Edits to a minibinder against CcmA

The target is the heme ABC transporter ATP-binding protein CcmA from Cellvibrionales.

Target sequence: MSTKRLATSKDKALQAEDLMFERNGCTIFSGVNFHLDEGELLLLQGINGCGKSTLLRILTSLMRPHQGFVSSYGVNIHTDRYKYLRNITFIGHQLALKSALSPLDNLCWAASSSKDRQYVFQAMDEMGLSAVSRLPCYRLSAGQLKRVALTRLFLSDAKLWLLDEPFAALDFSGVSIIEKLIERHLSQNGSVLMTSHQDLSLSNIRKIDMSIWCR

Starting binder sequence: GKKKIILELLEQIKGDPVFVAALKQYIAQNPELLSEDPEAEFGDDDIYMLDQIVFRPKSARELLEAISQ

Every structure and binding outcome here comes from a computed prediction, and none is measured.

1. What happens to predicted affinity when E8K and F55Y are introduced into the starting binder, the first template? Result: It falls sharply, and neither edit is kept. In the template, E8 on helix 1 forms salt bridges with target R64 and R81, while F55 on helix 3 rests against target R86, D157 and A158. The variant cannot be placed reliably. A lysine facing arginines is a likely source of repulsion, but this trial does not separate the edits.

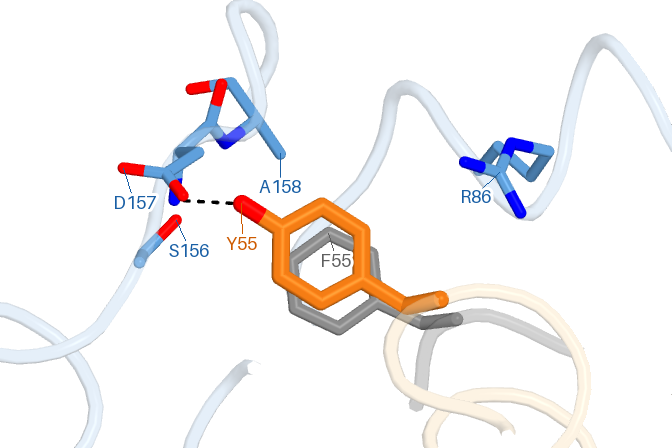
F55Y near target R86, S156, D157 and A158, with the old side chain gray, the new one orange and target residues blue. Only one of the repeated predictions is pictured each time, with dashes for its possible hydrogen bonds; the discussion ignores those that don't recur across predictions.

2. Is predicted binding increased, decreased or unchanged by D44H with D51Y? Result: Decreased, so the template stays. On binder helix 3, D44 pairs with target R57 and hydrogen-bonds to the target backbone at H93 and Q94, while D51 touches target I88. The variant has no dependable bound structure. Histidine probably cannot reproduce the carboxylate's interactions, though the bulk of the new tyrosine could also be responsible.

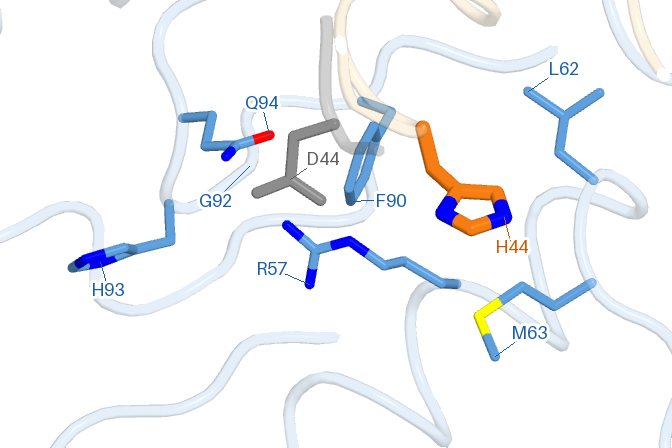
D44H with target residues including R57, F90, H93 and Q94.

3. Is predicted binding preserved in the E8I variant? Result: No, it is greatly reduced, and E8 stays. Isoleucine cannot form salt bridges with target R64 and R81, and the binder's placement is again uncertain. Since no positive charge is added here, losing the acid appears to be damaging even without repulsion.

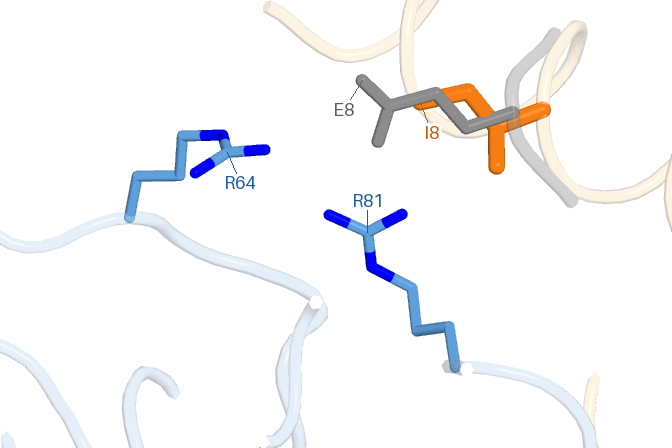
E8I beside target R64 and R81.

4. What happens to predicted affinity when Q52Y is introduced? Result: It holds about steady, and the template is retained. Binder Q52 on helix 3 only grazes target A110, whereas tyrosine lies against both W109 and A110. Elsewhere, binder F42 gains a backbone hydrogen bond to target R57, but the losses include binder D45's bond to the target A96 backbone. These changes may cancel out.

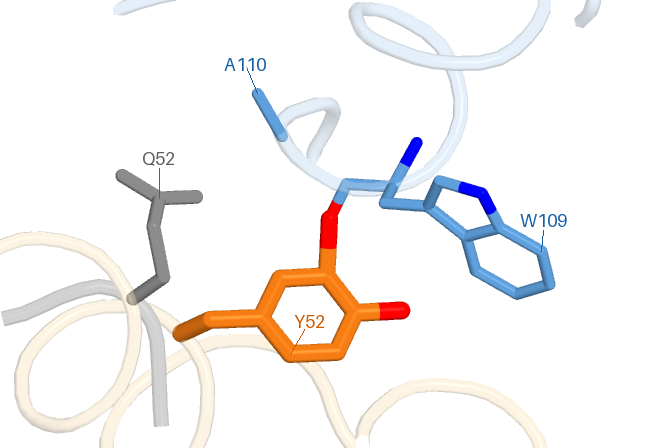
Q52Y beside target W109 and A110.

5. Is modelled binding increased, decreased or unchanged by L63M? Result: Essentially unchanged, and the edit is not kept. Binder L63 on helix 4 has no lasting contact with the target. The flexible methionine reaches target W109, while binder Q12 loses touch with target D80. Simply reaching the tryptophan seems insufficient.

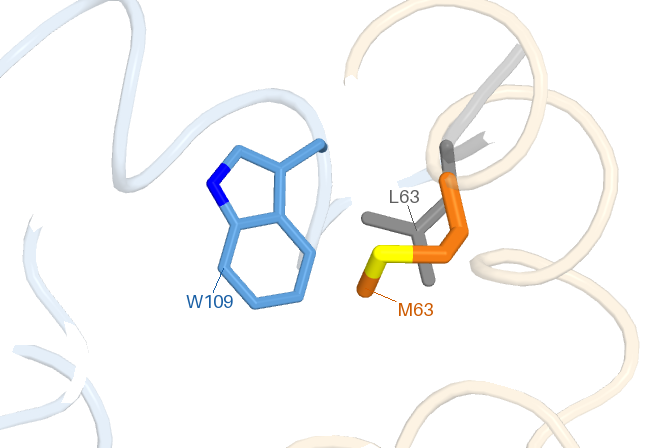
L63M beside target W109.

6. Is predicted binding preserved in the L63Y variant? Result: Preserved and greatly improved, making this the new template. Tyrosine settles against target W109, and the binder shifts. Binder I5 moves from target R81 to R64, binder Q12 gains a hydrogen bond to target R81, and binder E39 gains one to the target N24 backbone. An aromatic ring may suit the broad tryptophan surface better than leucine or methionine, although the benefit could also come through the repositioning.

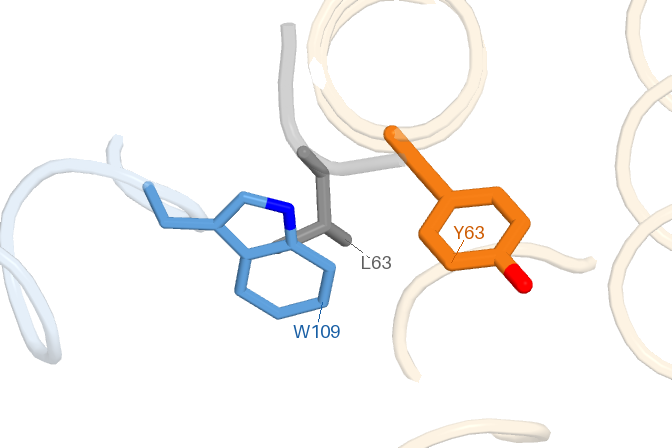
L63Y beside target W109.

7. What happens to expected affinity when F42L is introduced? Result: It falls, and the template keeps F42. Either side chain at this binder loop position touches target L62. However, binder D44 loses a backbone hydrogen bond to target Q94, and binder F55 parts from target R81. The smaller residue may alter how the adjoining helix sits.

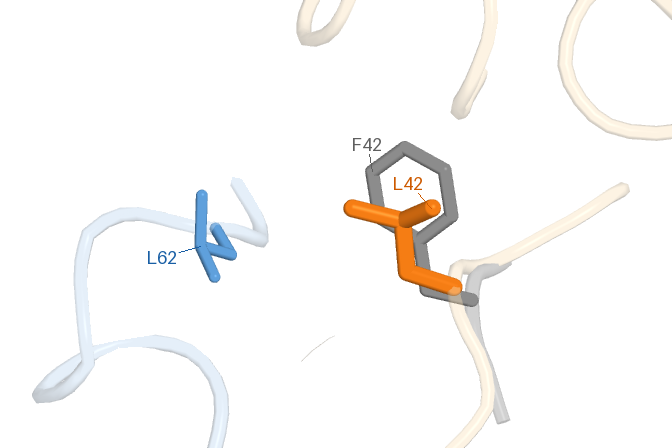
F42L beside target L62.

8. Is predicted binding increased, decreased or unchanged by L9Y? Result: Greatly decreased, so L9 stays. This leucine on binder helix 1 makes only glancing contact with target L62 and R81, yet the tyrosine variant yields no reliable complex. A large ring with a polar tip may not fit there, so light contact need not mean spare room.

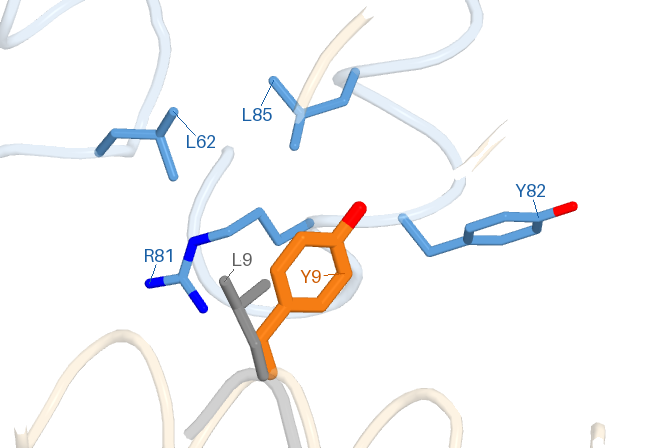
L9Y among target L62, R81, Y82 and L85.

9. Is modelled binding preserved in the F55T variant? Result: Preserved and much improved, so F55T joins L63Y in the template. Binder F55 contacts target R81, Y82, L85 and R86, and threonine keeps the packing with all but R81. Binder L9 now meets target R81, and binder D51 meets target L85. A compact side chain at this end of helix 3 plausibly lets its neighbours sit closer to the target.

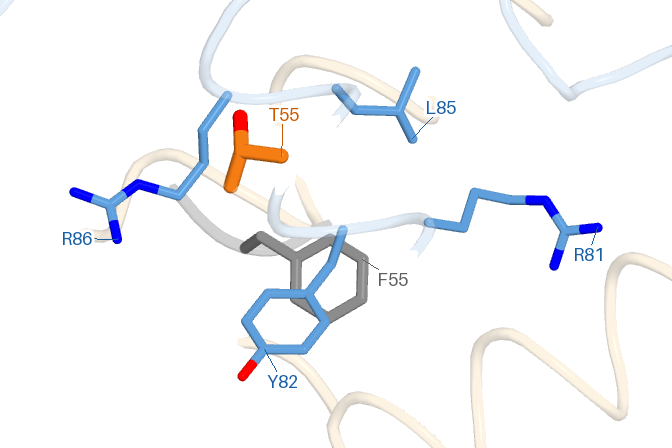
F55T among target R81, Y82, L85 and R86.

10. What happens to predicted affinity when V18D and Y63L are introduced together? Result: It falls, and both are discarded. Position 18 on binder helix 2 makes no consistent target contact as either residue. Nor does Y63 in this template, whereas L63 touches target W109. Meanwhile, binder I53 loses target W109 and binder T55 loses target Y82. Those losses may matter, but the pair alone cannot show which edit is responsible.

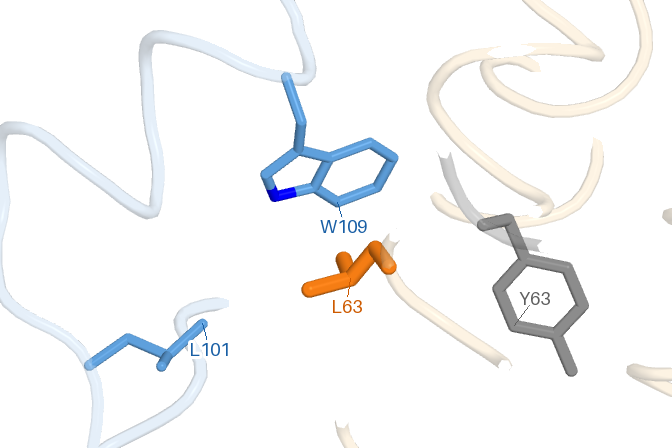
Y63L near target L101 and W109.

11. Is predicted binding increased, decreased or unchanged by Y63L alone? Result: Greatly decreased, and the template stands. Leucine again reaches target W109 while binder I53 and T55 lose the same partners, and binder D44 also loses a backbone hydrogen bond to target Q94. The ring at binder position 63 may therefore support the interface indirectly. The milder fall in trial 10 suggests that V18D offsets some harm, though no direct contact explains how.

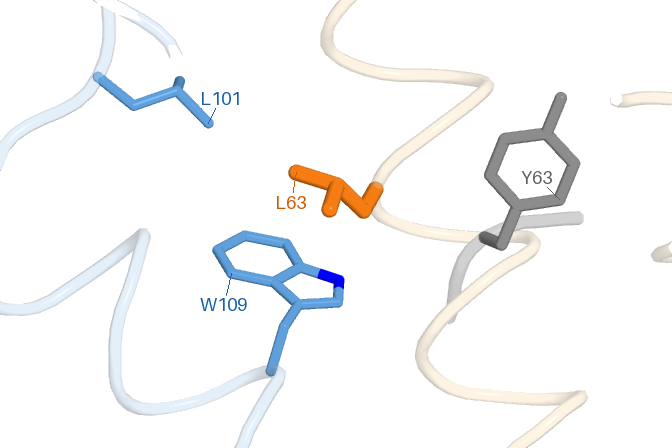
Y63L with target L101 and W109.

12. Is expected binding preserved in the I5F variant? Result: No, it is sharply reduced, and I5 stays. On binder helix 1, isoleucine rests on target L62. Phenylalanine keeps that contact and adds target R81, but binder L9 loses R81 and binder I53 loses target W109. The ring may crowd its neighbour and disturb the wider fit.

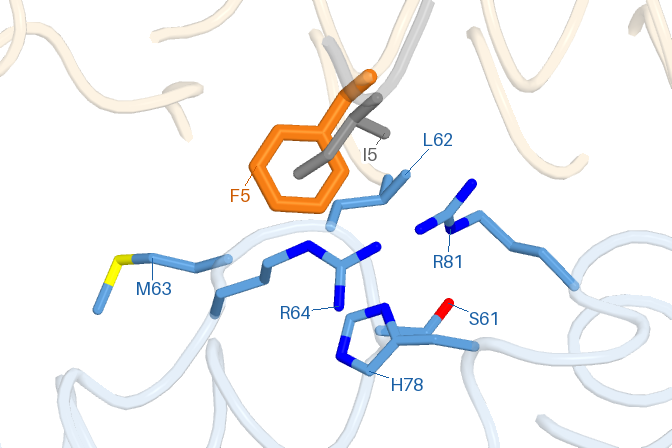
I5F with target residues including L62, R64, H78 and R81.

13. What happens to modelled affinity when Q12N and K58E are introduced? Result: It falls, and neither is kept. Binder Q12 hydrogen-bonds to the target H78 backbone, while the shorter asparagine merely brushes target R81. On binder helix 4, K58 bonds to the target backbone at C108 and A111. Glutamate cannot donate such bonds and only rests against target S112. Binder Y48, Q52 and I53 also lose target W109. Either edit could account for the decline.

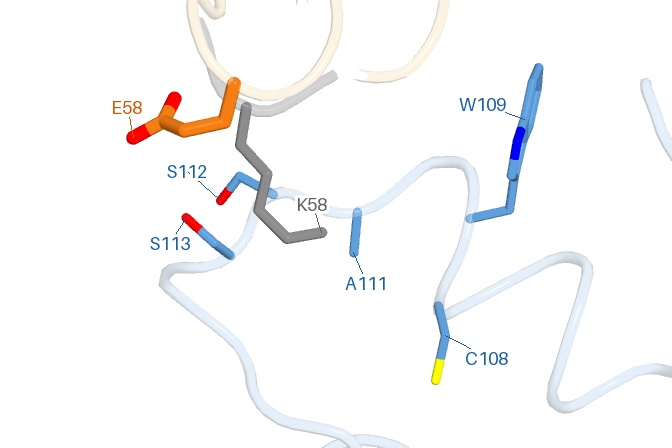
K58E near target C108, W109, A111, S112 and S113.

14. Is predicted binding increased, decreased or unchanged by F42L with Y63F? Result: Increased, and both enter the template alongside F55T. Binder L42 still meets target L62, and binder F63 lightly touches target W109. Binder L9 moves from target R81 to L62, a better hydrophobic match, although binder E41 loses its salt bridge with target R23. F42L alone is unfavorable in trial 7, but that template has F55 and Y63F is never tested alone, so the gain belongs to the pair.

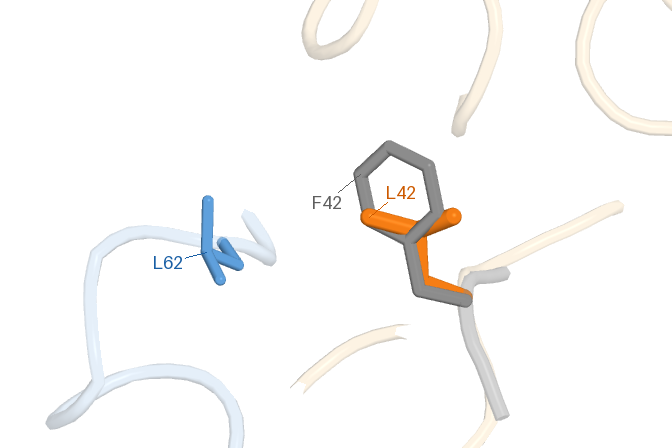
F42L next to target L62.

15. Is predicted binding preserved in the I47K variant? Result: No, it is greatly reduced, and the edit is dropped. On binder helix 3, I47 nestles among target R57, T60, L62 and F90. Lysine loses F90 and brings a positive charge close to R57. Repulsion and poorer hydrophobic packing probably both contribute.

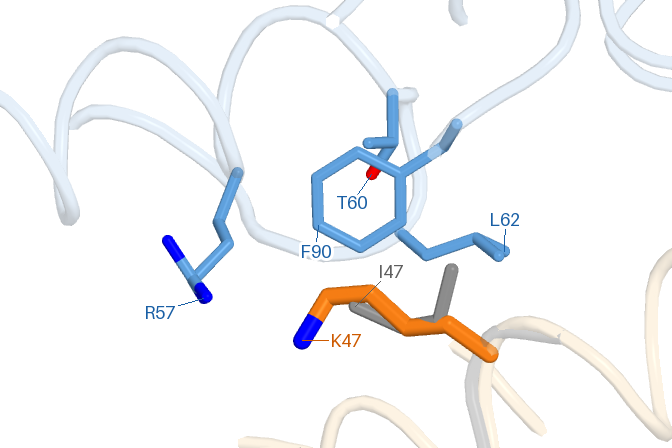
I47K among target R57, T60, L62 and F90.

16. What happens to computed affinity when L9Q is introduced? Result: It falls steeply, and L9 is retained. Glutamine trades leucine's packing against target L62 for a hydrogen bond to target R81. Binder E41 regains its salt bridge with target R23, while binder S59 loses target W109. Together with L9Y, this suggests that the position needs a nonpolar side chain of moderate size.

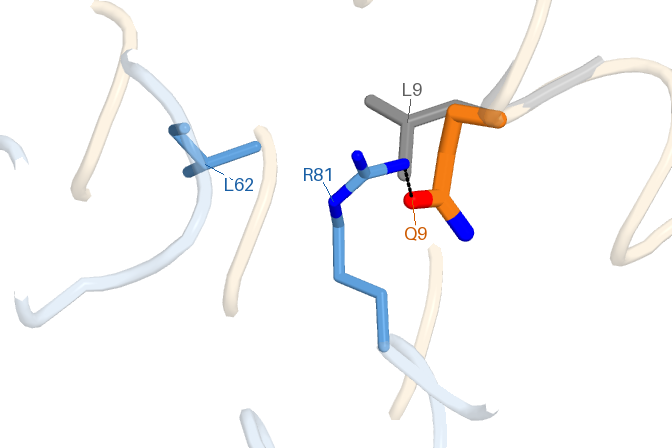
L9Q beside target L62 and R81.

17. Is modelled binding increased, decreased or unchanged by I47S? Result: Greatly decreased, leaving the template as it is. The variant has no trustworthy placement on the target. Serine is probably too small and polar to replace isoleucine against target R57, T60, L62 and F90. Because serine is neutral, the outcome suggests that packing matters here apart from any charge repulsion.

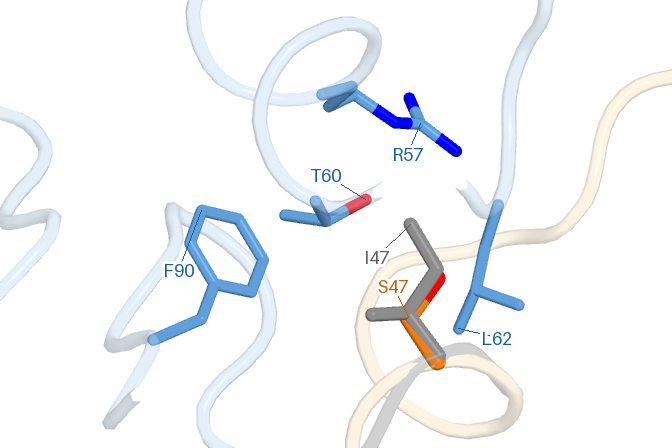
I47S among target R57, T60, L62 and F90.

The best design overall is the template from trial 14, which carries F42L, F55T and L63F relative to the start and is predicted to bind far better.

Final binder sequence: GKKKIILELLEQIKGDPVFVAALKQYIAQNPELLSEDPEAELGDDDIYMLDQIVTRPKSAREFLEAISQ

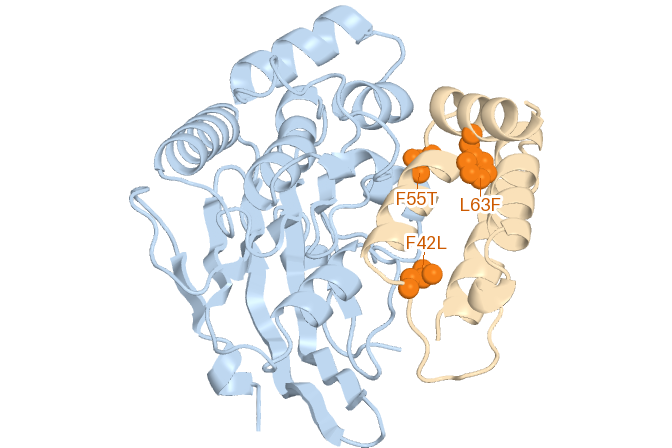
The final complex, with the target pale blue, the binder pale orange and side chains that differ from the start as orange spheres.

Against this target, the predictions favor acids facing its arginines: binder E8 for target R64 and R81, and binder D44 for target R57 and the backbone at H93 and Q94. The evidence for D44 is less direct, since it changes only in a pair. They also favor medium-sized aliphatic residues at binder positions 5, 9 and 47, gathered around target L62. Binder position 42 joins that patch as leucine or phenylalanine, depending on the accompanying edits.

Elsewhere, the predictions favor a compact threonine at binder position 55 against target Y82, L85 and R86, and an aromatic residue at binder position 63 near target W109. In the final model, binder Y48, M49, Q52, I53 and S59 surround that tryptophan, while binder K58 donates hydrogen bonds to the nearby target backbone.

The predictions argue against removing the acid at binder position 8, placing large rings at 5 or 9, and putting polar residues at 9 or 47, including a positive charge beside target R57. They favor designs that keep the whole interface seated over those that merely add a contact at the edited position.